# Designing a minibinder against bacterial catechol-2,3-dioxygenase

Target sequence: MQSAETASQRPAAPVSLNHIALNVRNLDESHQFWTEVVGLQLVGEFRPQPGRPPTPRMWFYSSRGIGVHHHDLALVENPNLPPPPAEWKMWDLPIAINHIAITFPTREAWLSRLSYLQAKGVKFDRRIDHGMTHSLYVHDPNGYGVELVYDLPREVWENDIDAALNFAELRPSEGAEALIDRTDVPVFGA

Starting binder: SKYPFNKYHDFDNMSKEELEEFIKELKEDYEEVKKEYDEEELIGIKALMDFQLEDAEEALSKK

In silico complex, binder last:
Amino acid sequence: MQSAETASQRPAAPVSLNHIALNVRNLDESHQFWTEVVGLQLVGEFRPQPGRPPTPRMWFYSSRGIGVHHHDLALVENPNLPPPPAEWKMWDLPIAINHIAITFPTREAWLSRLSYLQAKGVKFDRRIDHGMTHSLYVHDPNGYGVELVYDLPREVWENDIDAALNFAELRPSEGAEALIDRTDVPVFGA
Amino acid sequence: SKYPFNKYHDFDNMSKEELEEFIKELKEDYEEVKKEYDEEELIGIKALMDFQLEDAEEALSKK
């Protein structure tokens, strides 16, 4: 097995997923979802250049200010997309993107988001405790799954990532019970 | 009753009496919920109560 010192002759690995661009049927509708349900900030738009072919509308979004990252998401309008499925499903959804996960900075920020969403009448599709995140699933107007998460501490999962990735516990997704978040989490590889 | 915690409320279309009763019930329900859960478990429920109370009181102030 090569050490990091001998890997200087190999290309460096990537460091992160930089951003994603989604095709959406109605940009104004998706804008409302990504800003009001998810909480991203609109940071810009692509502007047509004189003398260039017309392009669809494209808007850019960042989590919490551009001081952290220039943008995490772009929305590209295409009214010719087929309508979304009538129901969102975790499995067998006829959409190429199953879901996108969005991280909140703390457990408290995540819980406050969930509470805000209940107050606005947003239906929770699923609540799942994973081995490394606690998660709320919703979906956007195009049927893309959207997972709102906070990360558990590294010591929970770093010693047995396989066990952590294979852990899932369904939680209540309705009522006051959907706002209860357990802190006695499994620790994998102890 | 945990009813006020569980659904969307169109506060602007509620009467003064309905808003006053909602606020009273919300506070009573929260006091009952506090007996069942510890402080860490109540973070989300308290946040919901705070959002709903703020919106209900704003609507009431317009009546």

All structures and binding effects described here were computed, and none was measured.

## Step 1: I43A and F51Y

With I43A and F51Y together, the design was predicted to bind far worse. In the binder's second helix, Ile43 had packed against the target's Glu108 and Leu111, and Phe51 against its Ser115 and Tyr116. The variant could not be placed reliably on the target. Either the lost bulk or the added hydroxyl might have contributed.

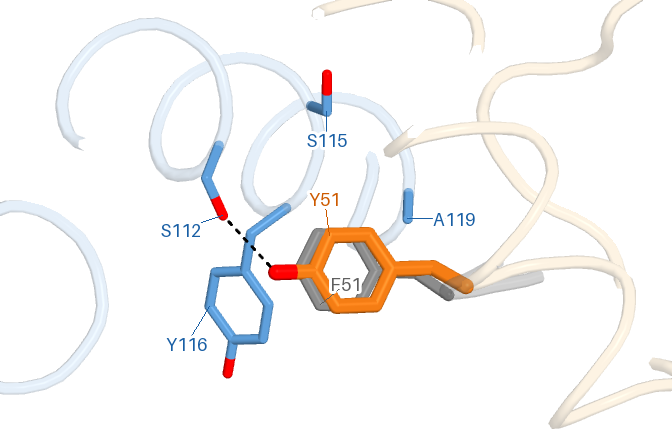
F51Y near Ser112, Ser115, Tyr116 and Ala119, with the old side chain gray, the new one orange and target residues blue. These views use one predicted model apiece and draw its polar contacts as dashes; a bond that most other predictions lack is treated as absent in the text.

## Step 2: L48Q

L48Q lowered computed binding. Leu48, in the same helix, had rested on the target's Ser115, Gln118, Ala119 and Leu179. Glutamine kept the Ala119 and Leu179 contacts and hydrogen-bonded to Gln118 and the Ser115 backbone. Those bonds apparently did not make up for losing leucine's branched, nonpolar shape.

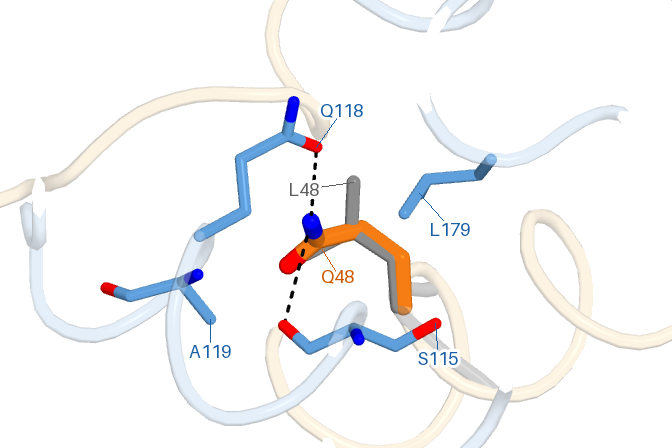
L48Q with the target's Ser115, Gln118, Ala119 and Leu179.

## Step 3: A47Q

A47Q was predicted to be harmful. Ala47, also in the second helix, had only grazed the target's Ser112 and Ser115. Glutamine packed against Ser112 and hydrogen-bonded to its backbone, while binder Ile45 reached target Leu179. These gains do not explain the decline, though stripping water from an amide can be costly.

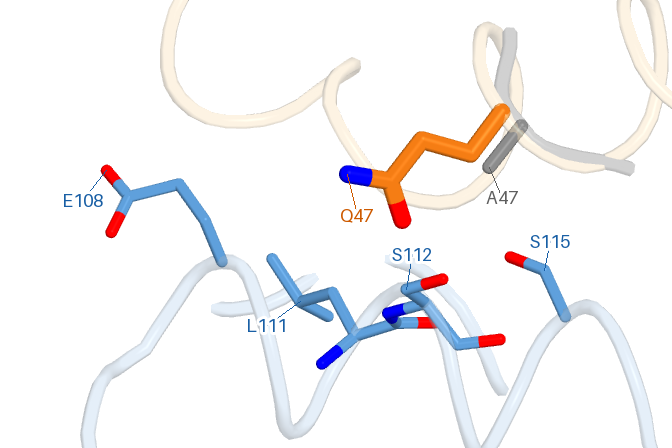
A47Q beside the target's Glu108, Leu111, Ser112 and Ser115.

## Step 4: L48R

The L48R variant was predicted to bind worse. Arginine retained leucine's packing partners and added hydrogen bonds to the target's Gln118 and Ser115 backbone. Binder Glu41, Ile45 and Ala47 gained contacts too, although Tyr8 lost target Lys120. As with glutamine, a long polar chain seemed a poor substitute for leucine.

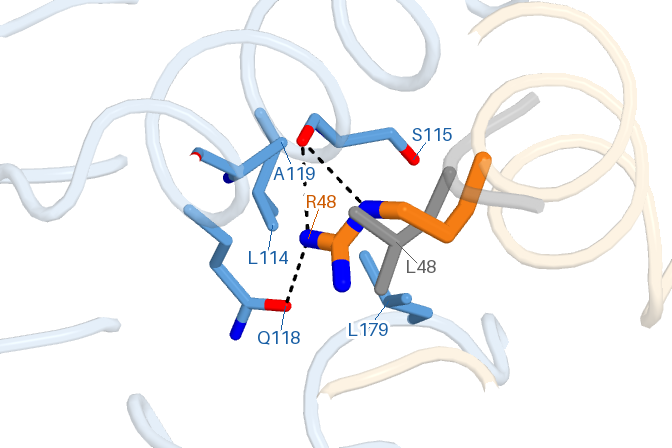
L48R among the target's Leu114, Ser115, Gln118, Ala119 and Leu179.

## Step 5: I43R

I43R sent computed binding down sharply. Isoleucine's packing against the target's Glu108 and Leu111 gave way to a model with no dependable binding orientation. Arginine could in principle pair with Glu108, but it may have been ill suited to covering Leu111, especially with the target's positive Arg107 nearby.

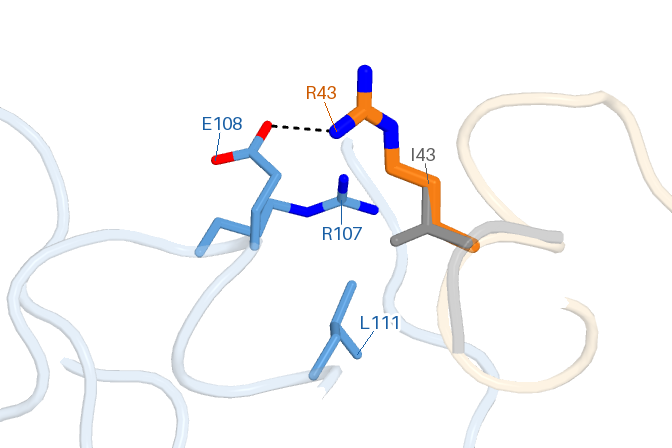
I43R near the target's Arg107, Glu108 and Leu111.

## Step 6: Y37V

Y37V was predicted to weaken binding. From the loop before the second helix, Tyr37 had leaned on the target's Ile180. Valine made no lasting target contact, probably because it was too short. Binder Glu41 picked up a contact with Ile180, which evidently did not compensate for the missing ring.

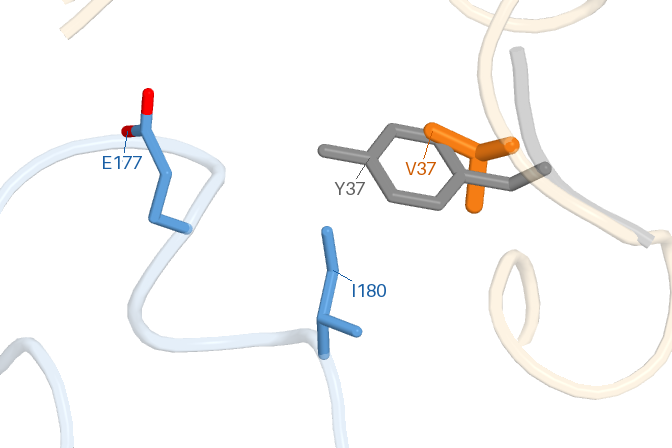
Y37V with the target's Glu177 and Ile180.

## Step 7: I45M

Computed binding fell with I45M. Ile45, in the second helix, had packed against the target's Ala176 and Ile180; methionine kept both and also touched Leu179. The contacts alone do not account for the loss. Perhaps the stiffer, branched isoleucine paid a smaller price for settling into place.

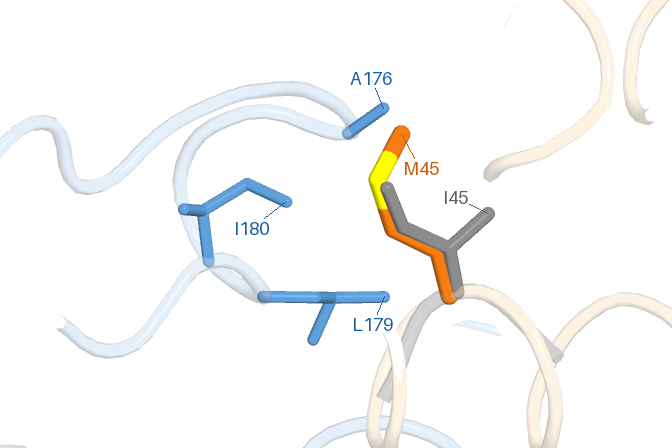
I45M beside the target's Ala176, Leu179 and Ile180.

## Step 8: I43L and L48R

The pair I43L and L48R was predicted to be harmful. Leu43 still touched the target's Glu108 but lost Leu111. Arg48 hydrogen-bonded to Gln118 and packed against Ser115, Gln118 and Leu179, but no longer Ala119. Binder Tyr8 again lost Lys120. Since L48R was unfavorable alone, the effect of I43L remained uncertain.

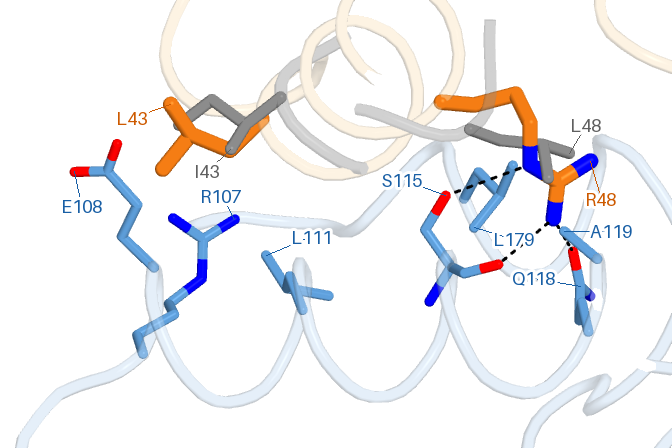
I43L and L48R with the target's Arg107, Glu108, Leu111, Ser115, Gln118, Ala119 and Leu179.

## Step 9: I43A

On its own, I43A was predicted to bind worse. With isoleucine cut back to a methyl side chain, the complex had no trustworthy arrangement, suggesting that nonpolar bulk against the target's Leu111 helped seat the helix. The decline was smaller than in step 1, so F51Y probably added to that loss.

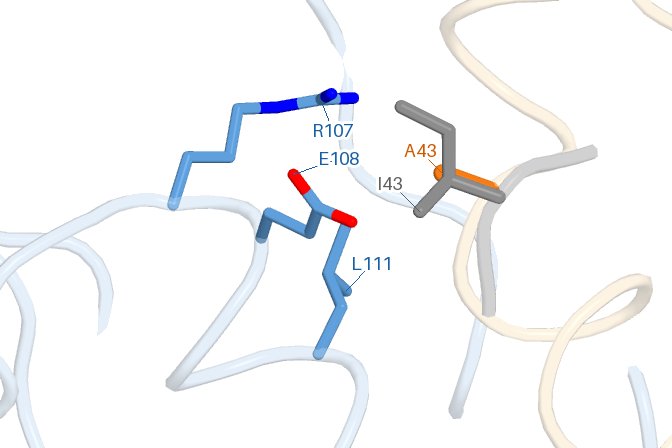
I43A near the target's Arg107, Glu108 and Leu111.

## Step 10: E40D

E40D raised computed binding and entered the parent sequence. Glu40, early in the second helix, had formed a salt bridge and a backbone hydrogen bond with the target's Arg107, but lay close to the like-charged Glu108. The shorter aspartate kept just the salt bridge and avoided that neighbor, plausibly easing repulsion. Binder Glu41 also gained packing against Ile180, while Ile43 lost Glu108.

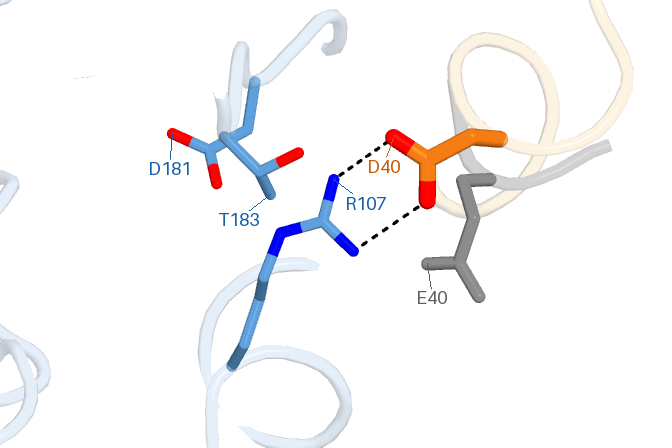
E40D with the target's Arg107, Asp181 and Thr183.

## Step 11: P4T and D38T

Together, P4T and D38T were predicted to be helpful, and both joined the parent sequence. Neither of these binder loop positions held a steady target contact before or after. An indirect effect on loop shape or overall charge was possible, and neither replacement could be credited separately.

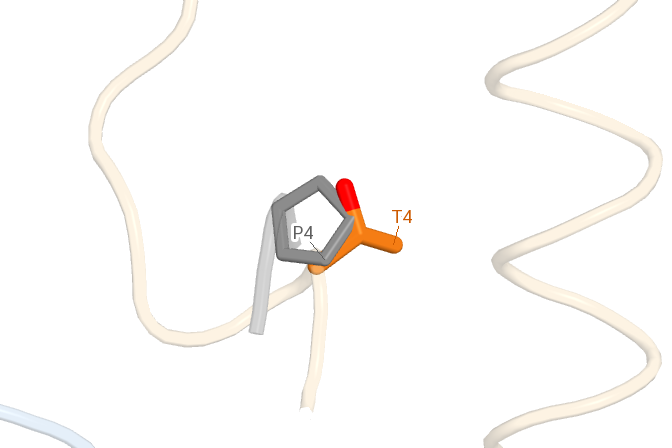
P4T, with no target residue close enough to be drawn.

## Step 12: D40E

Restoring glutamate through D40E was predicted to be very harmful, so Asp40 stayed. The salt bridge to the target's Arg107 survived, but binder Glu41 lost its packing against Ile180. With the charge unchanged, side-chain length seemed to matter, perhaps for positioning the start of the helix. The contacts explain little of the size of the drop.

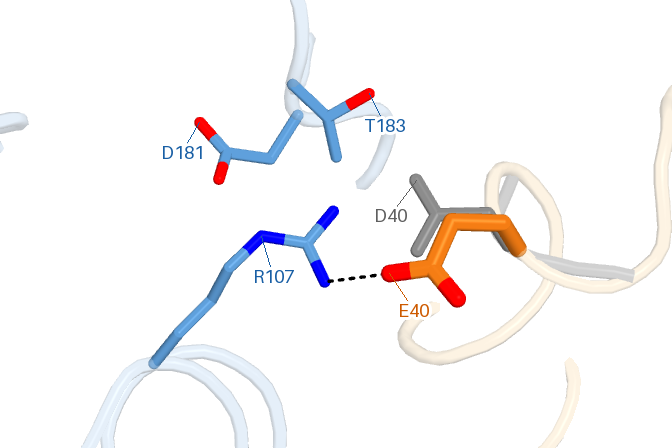
D40E with the target's Arg107, Asp181 and Thr183.

## Step 13: L48F and D55S

With L48F and D55S, computed binding went down. Phenylalanine touched the same target residues as leucine, whereas serine gave up the salt bridge that Asp55, further along the helix, had made with target Lys120. Binder Tyr8 also lost Lys120, and Asn6 lost its hydrogen bond to the Ala176 backbone. The missing charge pair, the bulkier ring or both could have been responsible.

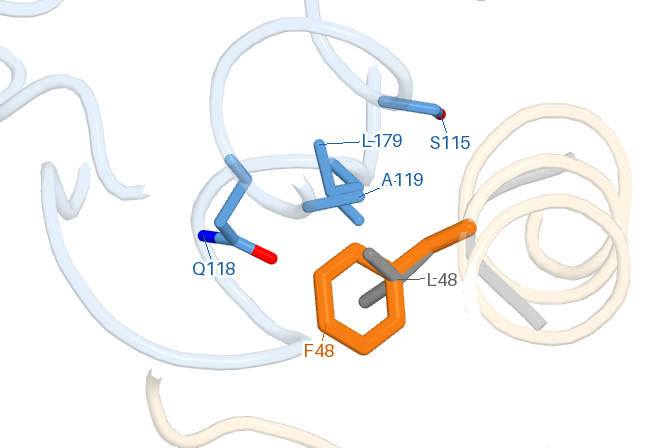
L48F among the target's Ser115, Gln118, Ala119 and Leu179.

## Step 14: Y30R

The Y30R variant was predicted to bind better and became the parent sequence. Neither tyrosine nor arginine at this position in the binder's first helix engaged the target consistently, and binder Leu48 lost its contact with Ser115. The interface offered no clear explanation; arginine may have helped indirectly, through the binder's fold or charge.

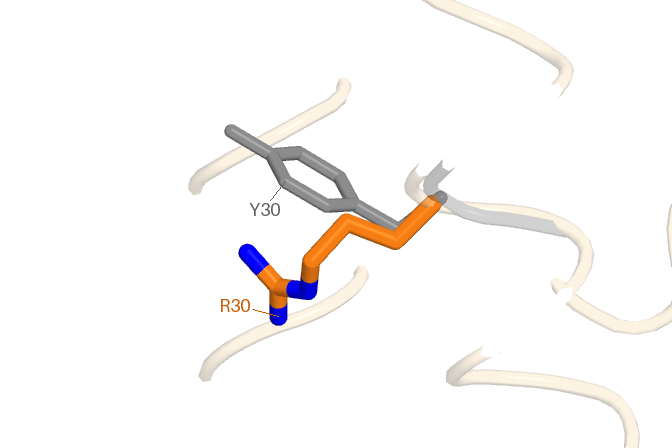
Y30R, with no target residue near enough to be shown.

## Step 15: L48M

L48M was predicted to reduce binding. Methionine kept the target's Ala119 and Leu179 and traded Gln118 for Ser115, while binder Tyr37 gained a hydrogen bond to Glu177. Because methionine is also nonpolar, this suggested that leucine's compact, branched shape mattered as well as its hydrophobicity.

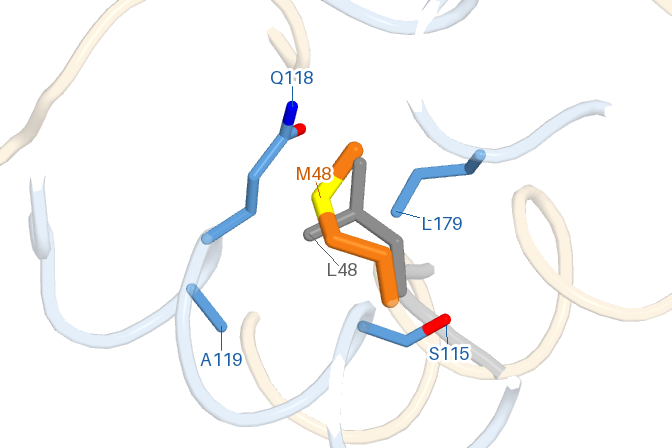
L48M with the target's Ser115, Gln118, Ala119 and Leu179.

## The resulting design and what the target wants

The best design came from step 14 and carried P4T, Y30R, D38T and E40D. It was predicted to bind far better than the starting binder, with a confidently modelled interface.

Final binder: SKYTFNKYHDFDNMSKEELEEFIKELKEDREEVKKEYTEDELIGIKALMDFQLEDAEEALSKK

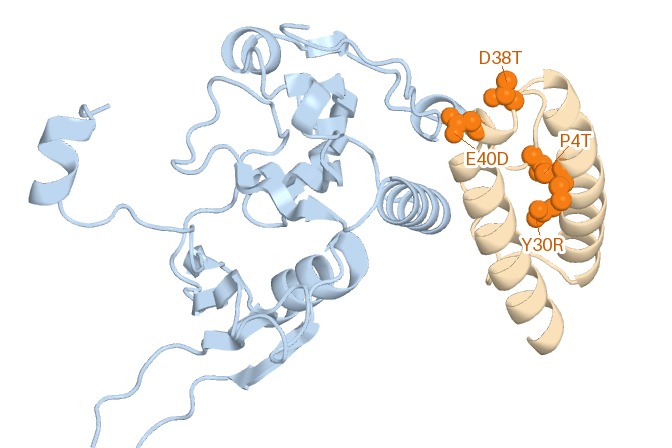
The whole final complex, with the target pale blue, the binder pale orange and side chains that differ from the start as orange spheres.

The predictions favor a binder helix with a largely nonpolar face: Ile43 against the target's Leu111, Ile45 against Ala176 and Ile180, Leu48 against Gln118, Ala119 and Leu179, and Phe51 against Ser115 and Tyr116. Between them, they favor a small residue at binder position 47, beside Gly44, which was never varied and made a backbone hydrogen bond with target Ser115.

Acidic residues flanked this face. The short Asp40 was clearly preferred for pairing with the target's Arg107, while Asp55 paired with Lys120 but was never tested alone. Binder Tyr37 and Glu41 covered target Ile180, with the aromatic ring favored over valine at 37. In the binder's opening loop, Phe5 and Asn6 met target Ala176, and Tyr8 met Lys120 and Gly121.

The predictions argue against shrinking binder residues 37 or 43, lengthening Asp40, putting long polar side chains at 43, 47 or 48, and using methionine at 45 or 48. Extra contacts often accompanied weaker computed binding, and some gains came from positions away from the interface.